A phenylalanine on a loop of the Fe-S oxidoreductase from Methanomicrobiales offers its aromatic ring to two helices of a 78-residue minibinder. All structures and binding changes described here are computational predictions rather than observations.

The target sequence is: MASVNSINGIEKKTGELEEELRLLEEYDIEKLCSVIKEVGFSCTLCGKCCTKEFNGHVFLLDEDTERVRRIRQDAIVPAPFFELCDQNGNFYVSGYALKTKENGDCIFLKENRCTIYNDRFSICRIYPYMLHREYGEDGKLAWRQISGLNEHGEYNADIPDEDCLKAAKETITYEKAFLEKEIEFYSCALRHFTESGLKPVRKVYDQKIRAFQSGEPVTVFVHFRGKFEMHSIIKDDYTIRL

The starting binder is: MMSPKGFRFEYTLKRMKEALPELRRRLRETGDEEERRRILRRFRRKAAGLLIILESFTPSDEALREPRELVEEFAKLR

Structure prediction before any mutation:
């Protein structure tokens, strides 16, 4: 697994993600169903997963971003954890995330309830399940648990097998969509870097991250619907005053 | 906490950190040289696999310094 510090590195990363997507399509859904059955998570509408203690910024797929733009277009920000930095100090990230309130809670949390529960964003629908890209001794992906497990909601509930299968399918669908978004991002980045004479530079990445954390502005190109959208941001842009 | 990639990075790093004291414990408890070699090989492979996953989440050398140093710690144990 090579770090991305060259144009060839971007191309190799794309190929690795395509292989991960192919492996995900072979993932044994019955094993995931068994994990979901064993965990037995049941939402009690307590609102805790929307608070700063359990969650940070909600990563948005392109369809989620479109929904936020229609509802509150000032509520999106480049997703934190940028994938690339070119030699000129510009960052590139695969998508947007939802801003938080100043206290760190999700902007849709009101009176300990998600005000959009029935229309939750894609990542919120699969909580607390996400596939972990860990290779075990057998070379297969391992299931990963989310932080906050056993701290809120109900666990060890007797979930009907059909609901476990439904949750498993939704989880795999999300992970596929996320991998596809990553692949599209790196494909777009490869084209952009090649056409513009750019290259990813690790040393500049670390320098710029430190500057950003100290309050300096940075430029971030966000991939959305096949193209990059340019933003200039500071750390304080990650919250919204309500 | 920050994004799916950031959260997965932190989780994977935590697993690596927890594996090192477990390896040390297992080595203290075994007197069989063949079992020691088997345990060492298993944990070294696990640590290397976790590092590959961590490297898939970020290009940052600063963020990868700690897990890389941990992998070296797994390699140094006898």
């Amino acid at each position: 697994m090579a770090s991305v510090n060259s144009i060839n590195g971007i191309e190799k990363k794309t190929g690795e993600l395509e292989e991960e997507l192919r492996l995900l399509e072979e993932y044994d859904i019955e094993k995931l169903c068994s994990v979901i059955k064993e965990v037995g998570f049941s939402c009690t509408l307590c609102g805790k997963c929307c608070t700063k203690e359990f969650n940070g910024h909600v990563f948005l797929l392109d369809e989620d971003t479109e929904r936020v733009r229609r509802i509150r277009q000032d509520a999106i920000v480049p997703a934190p954890f940028f994938e690339l930095c070119d030699q000129n100090g510009n960052f590139y990230v695969s998508g947007y995330a939802l801003k938080t309130k100043e206290n760190g809670d999700c902007i849709f949390l009101k009176e300990n309830r998600c005000t959009i529960y029935n229309d939750r964003f894609s990542i919120c629908r699969i909580y607390p399940y996400m596939l972990h890209r860990e290779y075990g001794e057998d070379g297969k992906l391992a299931w990963r648990q989310i932080s906050g497990l056993n701290e809120h909601g109900e666990y060890n509930a007797d979930i009907p097998d059909e609901d476990c299968l439904k949750a498993a399918k939704e989880t795999i669908t999300y992970e596929k969509a996320f991998l596809e978004k990553e692949i599209e991002f790196y494909s777009c980045a490869l084209r952009h870097f090649t056409e513009s004479g750019l290259k990813p530079v690790r040393k500049v990445y670390d320098q710029k991250i430190r500057a950003f954390q100290s309050g300096e502005p940075v430029t971030v190109f966000v991939h959305f619907r096949g193209k990059f959208e340019m933003h200039s941001i500071i750390k304080d842009d990650y919250t919204i005053r309500l | 906490m920050m994004s799916p990639k950031g959260f997965r990075f932190e989780y994977t790093l935590k697993r690596m950190k927890e594996a090192l004291p477990e390896l040390r414990r297992r080595l203290r408890e075994t007197g069989d040289e063949e079992e020691r070699r088997r345990i060492l090989r298993r944990f070294r492979r696990k640590a290397a696999g976790l590092l590959i996953i961590l490297e898939s989440f970020t290009p940052s050398d600063e963020a990868l310094r700690e897990p890389r140093e941990l992998v070296e710690e797994f390699a140094k144990l006898r």

That target residue, Phe81, initially meets binder Lys5 and Phe57. The binder's first helix also lies against target Phe59, Ile123, Met130 and Phe178, while its third begins beside target Arg202 and Asp206. Each variant is made from the baseline, the best design so far, and compared with it.

## Variant 1: F7M and F57L

The pair F7M and F57L is predicted to outperform the baseline by a wide margin. In helix 1, binder Phe7 rests against target Met130, Ile146 and Ser147, whereas the flexible methionine keeps only Met130. In helix 2, binder Leu57 merely grazes target Phe81, where the phenylalanine made fuller contact. Binder Arg42 also gains a salt bridge to target Glu137. Shedding bulky rings may let the helices settle more comfortably, although this variant cannot divide the credit. Both edits are carried forward.

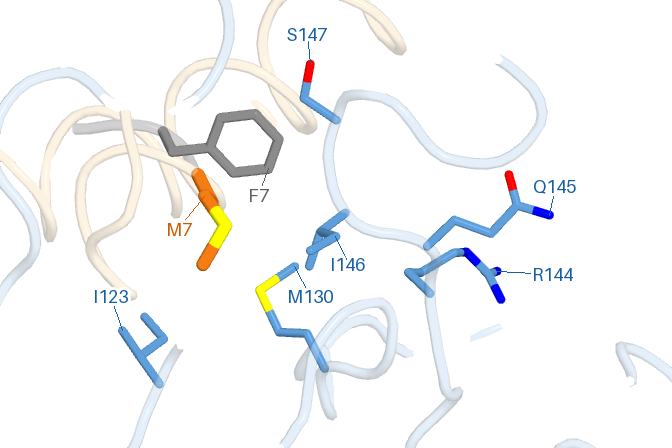
F7M, with the old side chain gray, the new one orange, and target residues including Met130, Ile146 and Ser147 blue. The close-ups each come from a single predicted structure, whose polar contacts are dashed; the description keeps to bonds found in a majority of the models.

## Variant 2: T58Q

The predicted effect of T58Q on binding is strongly negative. Binder Thr58, in the loop after helix 2, only brushes target Tyr205, and with glutamine the binder cannot be placed reliably. The loop may need a short, branched residue, but the contacts do not explain the loss. Threonine stays.

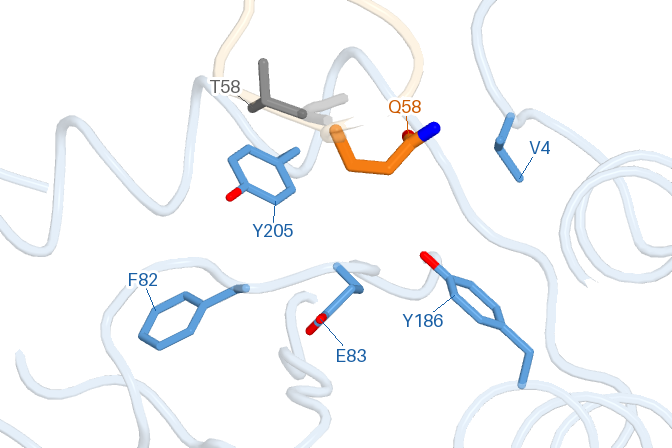
T58Q laid onto the earlier design's pose, near target Phe82, Glu83 and Tyr205.

## Variant 3: G6S

G6S renders the binder stickier toward the target, as modelled. Glycine and serine at this position in helix 1 both make marginal contact with target Phe81, and the bridge from binder Arg42 to target Glu137 disappears, so the contacts offer no explanation. Replacing a flexible glycine may steady the helix. The edit joins the baseline.

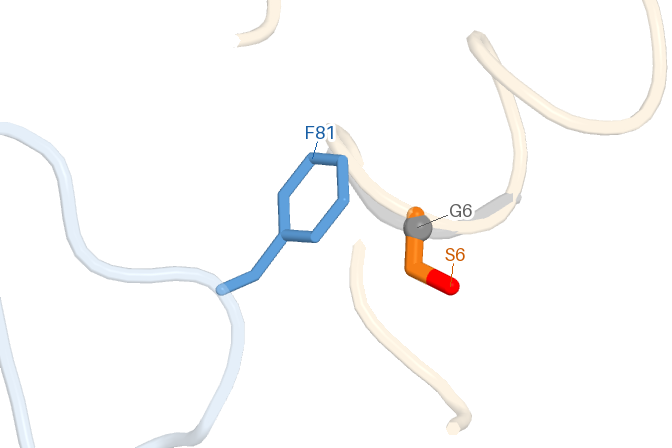
G6S beside target Phe81.

## Variant 4: R42E

R42E is expected to bind far more loosely than the baseline. Binder Arg42, in helix 2, lies just within reach of target Glu137, while glutamate finds no lasting partner. Binder Thr58 gains contact with target Phe81, but helix 1 loses contacts with target Phe81, Glu83 and His132. Repulsion between the acidic side chains plausibly disturbs the fit, and the edit is dropped.

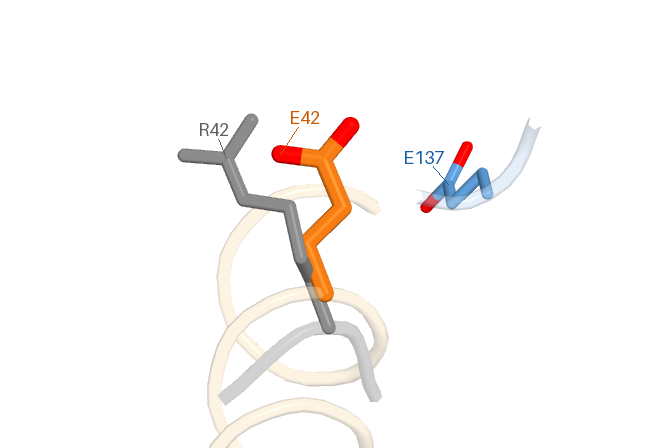
R42E beside target Glu137.

## Variant 5: I52E and F74I

With I52E and F74I, the binder's computed hold is neither appreciably tighter nor looser. Glutamate at binder position 52, in helix 2, gives up the isoleucine's contact with target Tyr135. Binder position 74, in helix 3, has no stable target contact either way. The lost packing appears dispensable, unless the edits offset each other. Neither is kept.

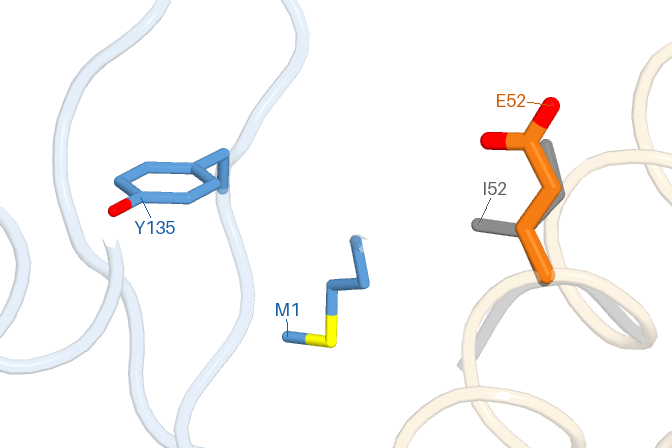
I52E with target Met1 and Tyr135.

## Variant 6: E55I and P59L

Together, E55I and P59L are predicted to underperform the baseline severely. Binder position 55, in helix 2, only skims the target's N-terminus before and after. In the following loop, binder Pro59 rests on target Tyr205, whereas leucine meets target Phe81 and makes a backbone hydrogen bond to target Arg202. Binder Ser60 loses its hydrogen bond to target Asp206, and helix 1 loses contacts with target Phe81 and Glu83. Proline's rigidity may organize this loop, though its role is not isolated. Both edits are discarded.

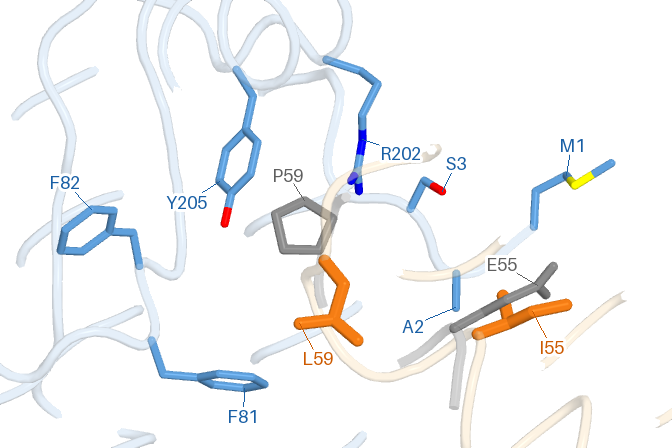
P59L and E55I with target residues including Met1, Phe81, Arg202 and Tyr205.

## Variant 7: E62L and L70I

The computed effect of E62L and L70I, both in helix 3, is strongly negative. Binder Glu62 forms a salt bridge with target Arg210 and a backbone hydrogen bond to target Asp206, while binder Leu70 has no persistent target contact. The variant yields no trustworthy arrangement of the complex. Losing the charge pair is a plausible cause, but altered packing within the binder could contribute. The baseline stands.

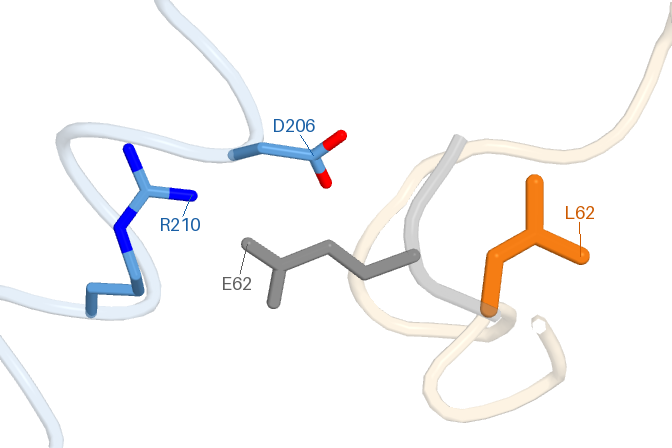
E62L laid onto the earlier design's pose, with target Asp206 and Arg210.

## Variant 8: K5L and L23A

K5L and L23A, both in helix 1, make the binder stickier in the prediction. Binder Lys5 lies against target Phe81, Glu83 and Phe178, forming a salt bridge with Glu83 but sitting near the like charge of target Lys13. Leucine keeps the packing without either charge interaction, which probably suits these aromatic surroundings. Binder Pro4 gains contact with target Met130, and binder Pro59 with target Glu83. Binder position 23 stays off the interface, although an indirect contribution is possible. Both edits are carried forward.

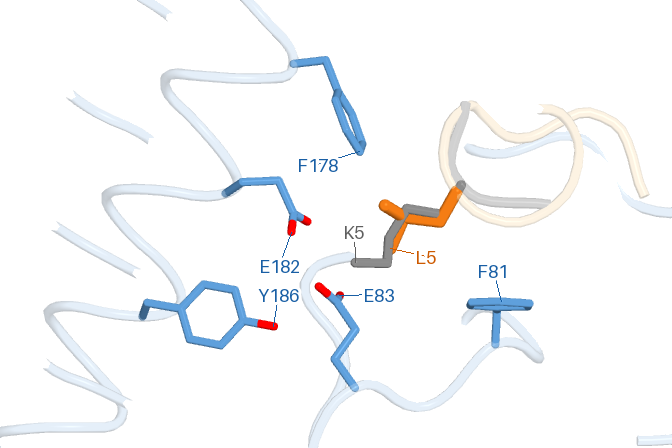
K5L among target residues including Phe81, Glu83 and Phe178.

## Variant 9: S3Q and Y11Q

S3Q with Y11Q is expected to bind much more loosely than the baseline. Binder position 3, in the N-terminal loop, moves from target Phe59 to Phe81. In helix 1, binder position 11 trades packing against target His132 and Ile146 for a hydrogen bond to target Arg144. The binder shifts, its Met7 reaching target Leu131 and its Met1 losing target Asn55, His57 and Pro80. Either the longer side chain or the missing ring could be responsible, and neither edit is kept.

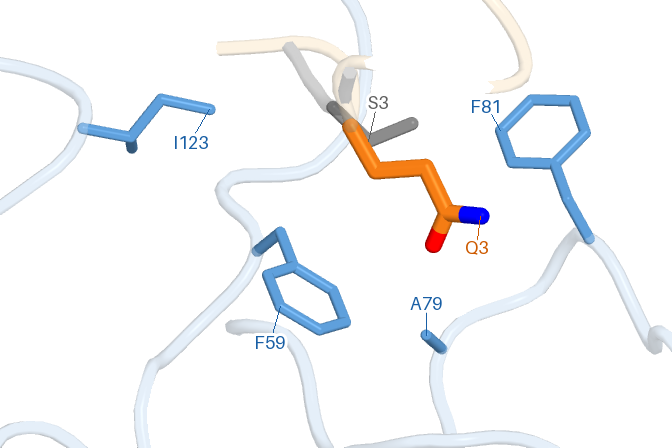
S3Q with target Phe59, Ala79, Phe81 and Ile123.

## Variant 10: L57F

Under the reversion L57F, the binder's predicted hold is looser. Both side chains touch target Phe81 and Arg133 only lightly, and the ring also grazes target Lys13. Elsewhere, binder Met1, Pro4 and Ser6 lose contacts with target Asn55, Phe59 and Phe81, respectively. Extra bulk on helix 2 seems to unseat the binder's N-terminal region, suggesting that F57L contributes to the gain in variant 1. Leucine stays.

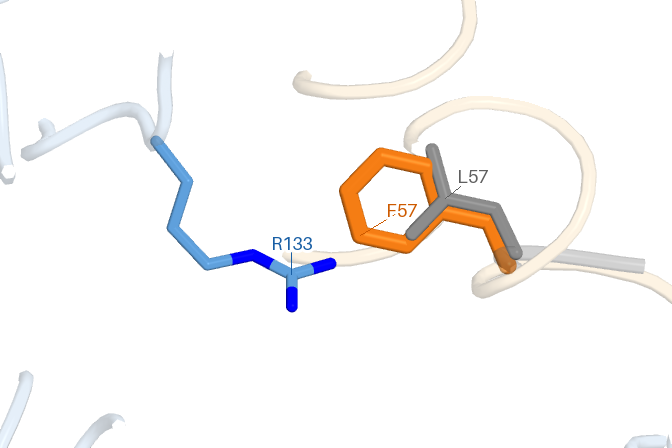
L57F beside target Arg133.

## Variant 11: M2L and R42N

The pair M2L and R42N roughly matches the baseline in predicted binding. In the N-terminal loop, binder Leu2 preserves methionine's backbone hydrogen bonds to target His57 and Phe59 and most of its packing, losing target Cys124. Binder Asn42 forfeits the salt bridge that arginine makes to target Glu137 in this baseline, and binder Pro4 and Ile53 lose target Met130 and Tyr135, respectively. A neutral residue thus seems tolerable at position 42, where an acidic one is costly. Neither edit is adopted.

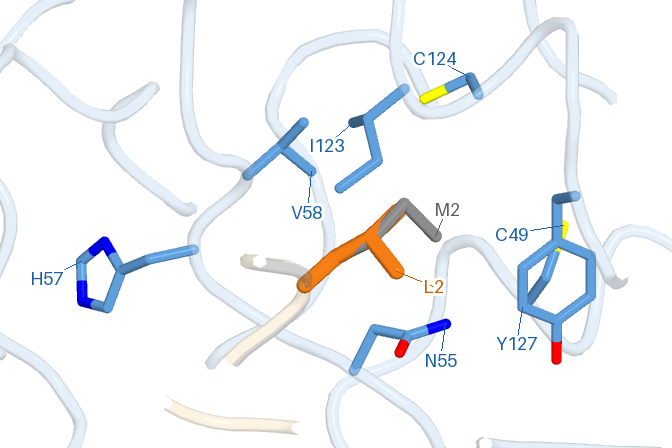
M2L among target residues including Val58, Ile123, Cys124 and Tyr127.

## Variant 12: M1V and S60I

The modelled effect of M1V and S60I on binding is sharply negative. Binder Met1 spans target His57, Phe59, Ala79 and Pro80 and bonds through its backbone to target Asn55; the shorter valine retains only Pro80. Binder Ile60 still meets target Tyr205 but lacks serine's hydroxyl, and hydrogen bonds from binder positions 60 and 61 to target Asp206 vanish. Both loops lose contacts, so either edit may account for the decline. The baseline is unchanged.

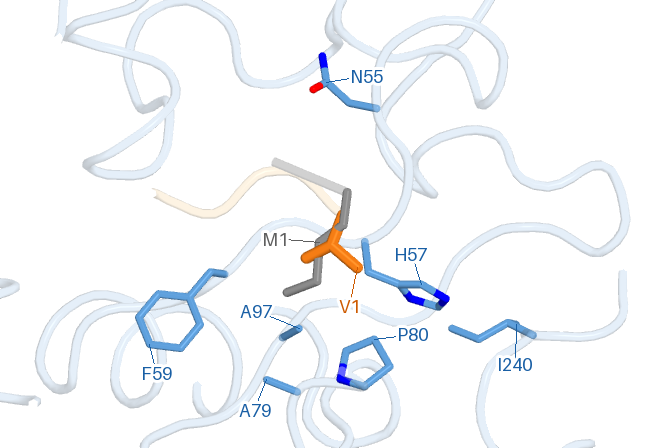
M1V with target residues including Asn55, His57, Phe59 and Pro80.

## Variant 13: L5F

L5F is predicted to leave the binder far less sticky. The ring keeps leucine's partners and adds target Phe59 and Glu182. Binder Met1 gains target Ile240 but loses its backbone bond to target Asn55, and binder Ile53 leaves target Tyr135. The larger side chain may act as a wedge, adding local contact at the expense of the wider fit. Leucine is retained.

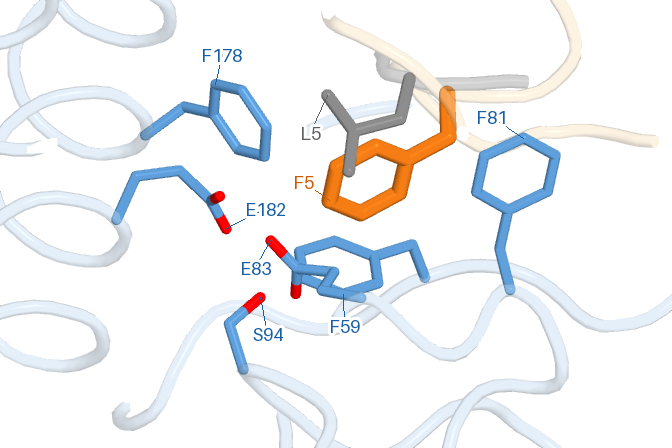
L5F among target residues including Phe59, Phe81, Phe178 and Glu182.

## Variant 14: L50I and E62Q

L50I with E62Q is expected to bind more loosely than the baseline. Binder position 50, in helix 2, loses a faint contact with target Glu134. Binder Gln62 keeps the backbone bond to target Asp206 and removes the like-charge pairing there, but reduces the salt bridge with target Arg210 to a hydrogen bond. Binder Met1 also loses its bond to target Asn55. Like variant 7, this suggests that the charge matters without isolating it. Both edits are dropped.

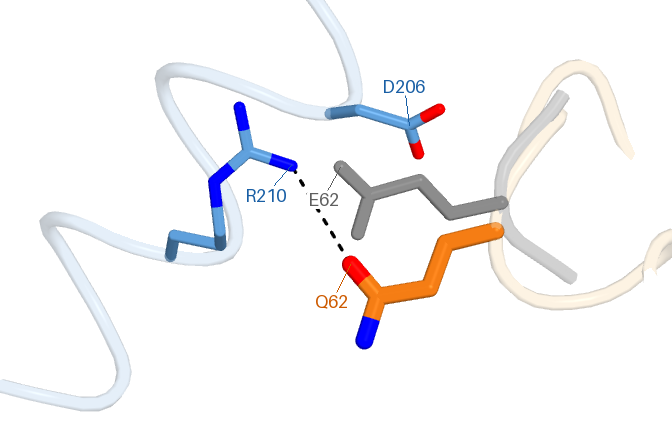
E62Q with target Asp206 and Arg210.

## Variant 15: P4Q and Y11F

With P4Q and Y11F, the binder's computed hold is far looser. Binder Pro4, at the start of helix 1, nestles among target Phe59, Ile123, Met130, Tyr174 and Phe178. Glutamine keeps only Phe178 and adds a hydrogen bond to target Glu175, while the binder's N-terminal loop loses contacts. Binder Phe11 preserves tyrosine's packing against target His132 and Ile146, so the polar residue in a hydrophobic pocket is the likelier cause, though unproven. Neither edit is kept.

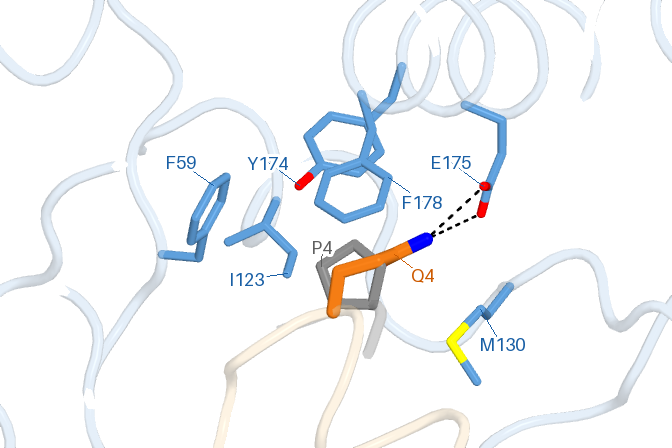
P4Q among target Phe59, Ile123, Met130, Tyr174, Glu175 and Phe178.

## The resulting design

The best design is variant 8, which carries K5L, G6S, F7M, L23A and F57L and is predicted to bind far better than the start.

Its sequence is: MMSPLSMRFEYTLKRMKEALPEARRRLRETGDEEERRRILRRFRRKAAGLLIILESLTPSDEALREPRELVEEFAKLR

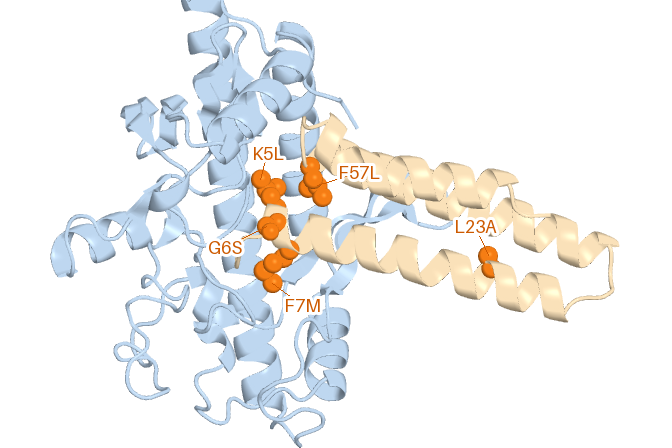
The final complex, with the target pale blue, the binder pale orange and the side chains that differ from the start as orange spheres.

The predictions favor a binder whose N-terminal region fits closely against the target's hydrophobic surface. That means a long side chain at binder position 1, methionine or leucine at 2, and backbone hydrogen bonds to target Asn55, His57 and Phe59. The favored binder continues with a small Ser3, a compact Pro4, an aliphatic Leu5, serine rather than glycine at 6, a flexible Met7 and an aromatic residue at 11.

At the more polar patch, the predictions favor keeping binder Thr58 and Pro59 near target Tyr205, binder Ser60 bonded to target Asp206, and an acidic binder residue 62 facing target Arg210. Many of these preferences rest on paired edits and remain tentative. The clearest things to avoid come from single edits to the binder: phenylalanine at 5 or 57, glutamine at 58, and a negative charge at 42 beside target Glu137.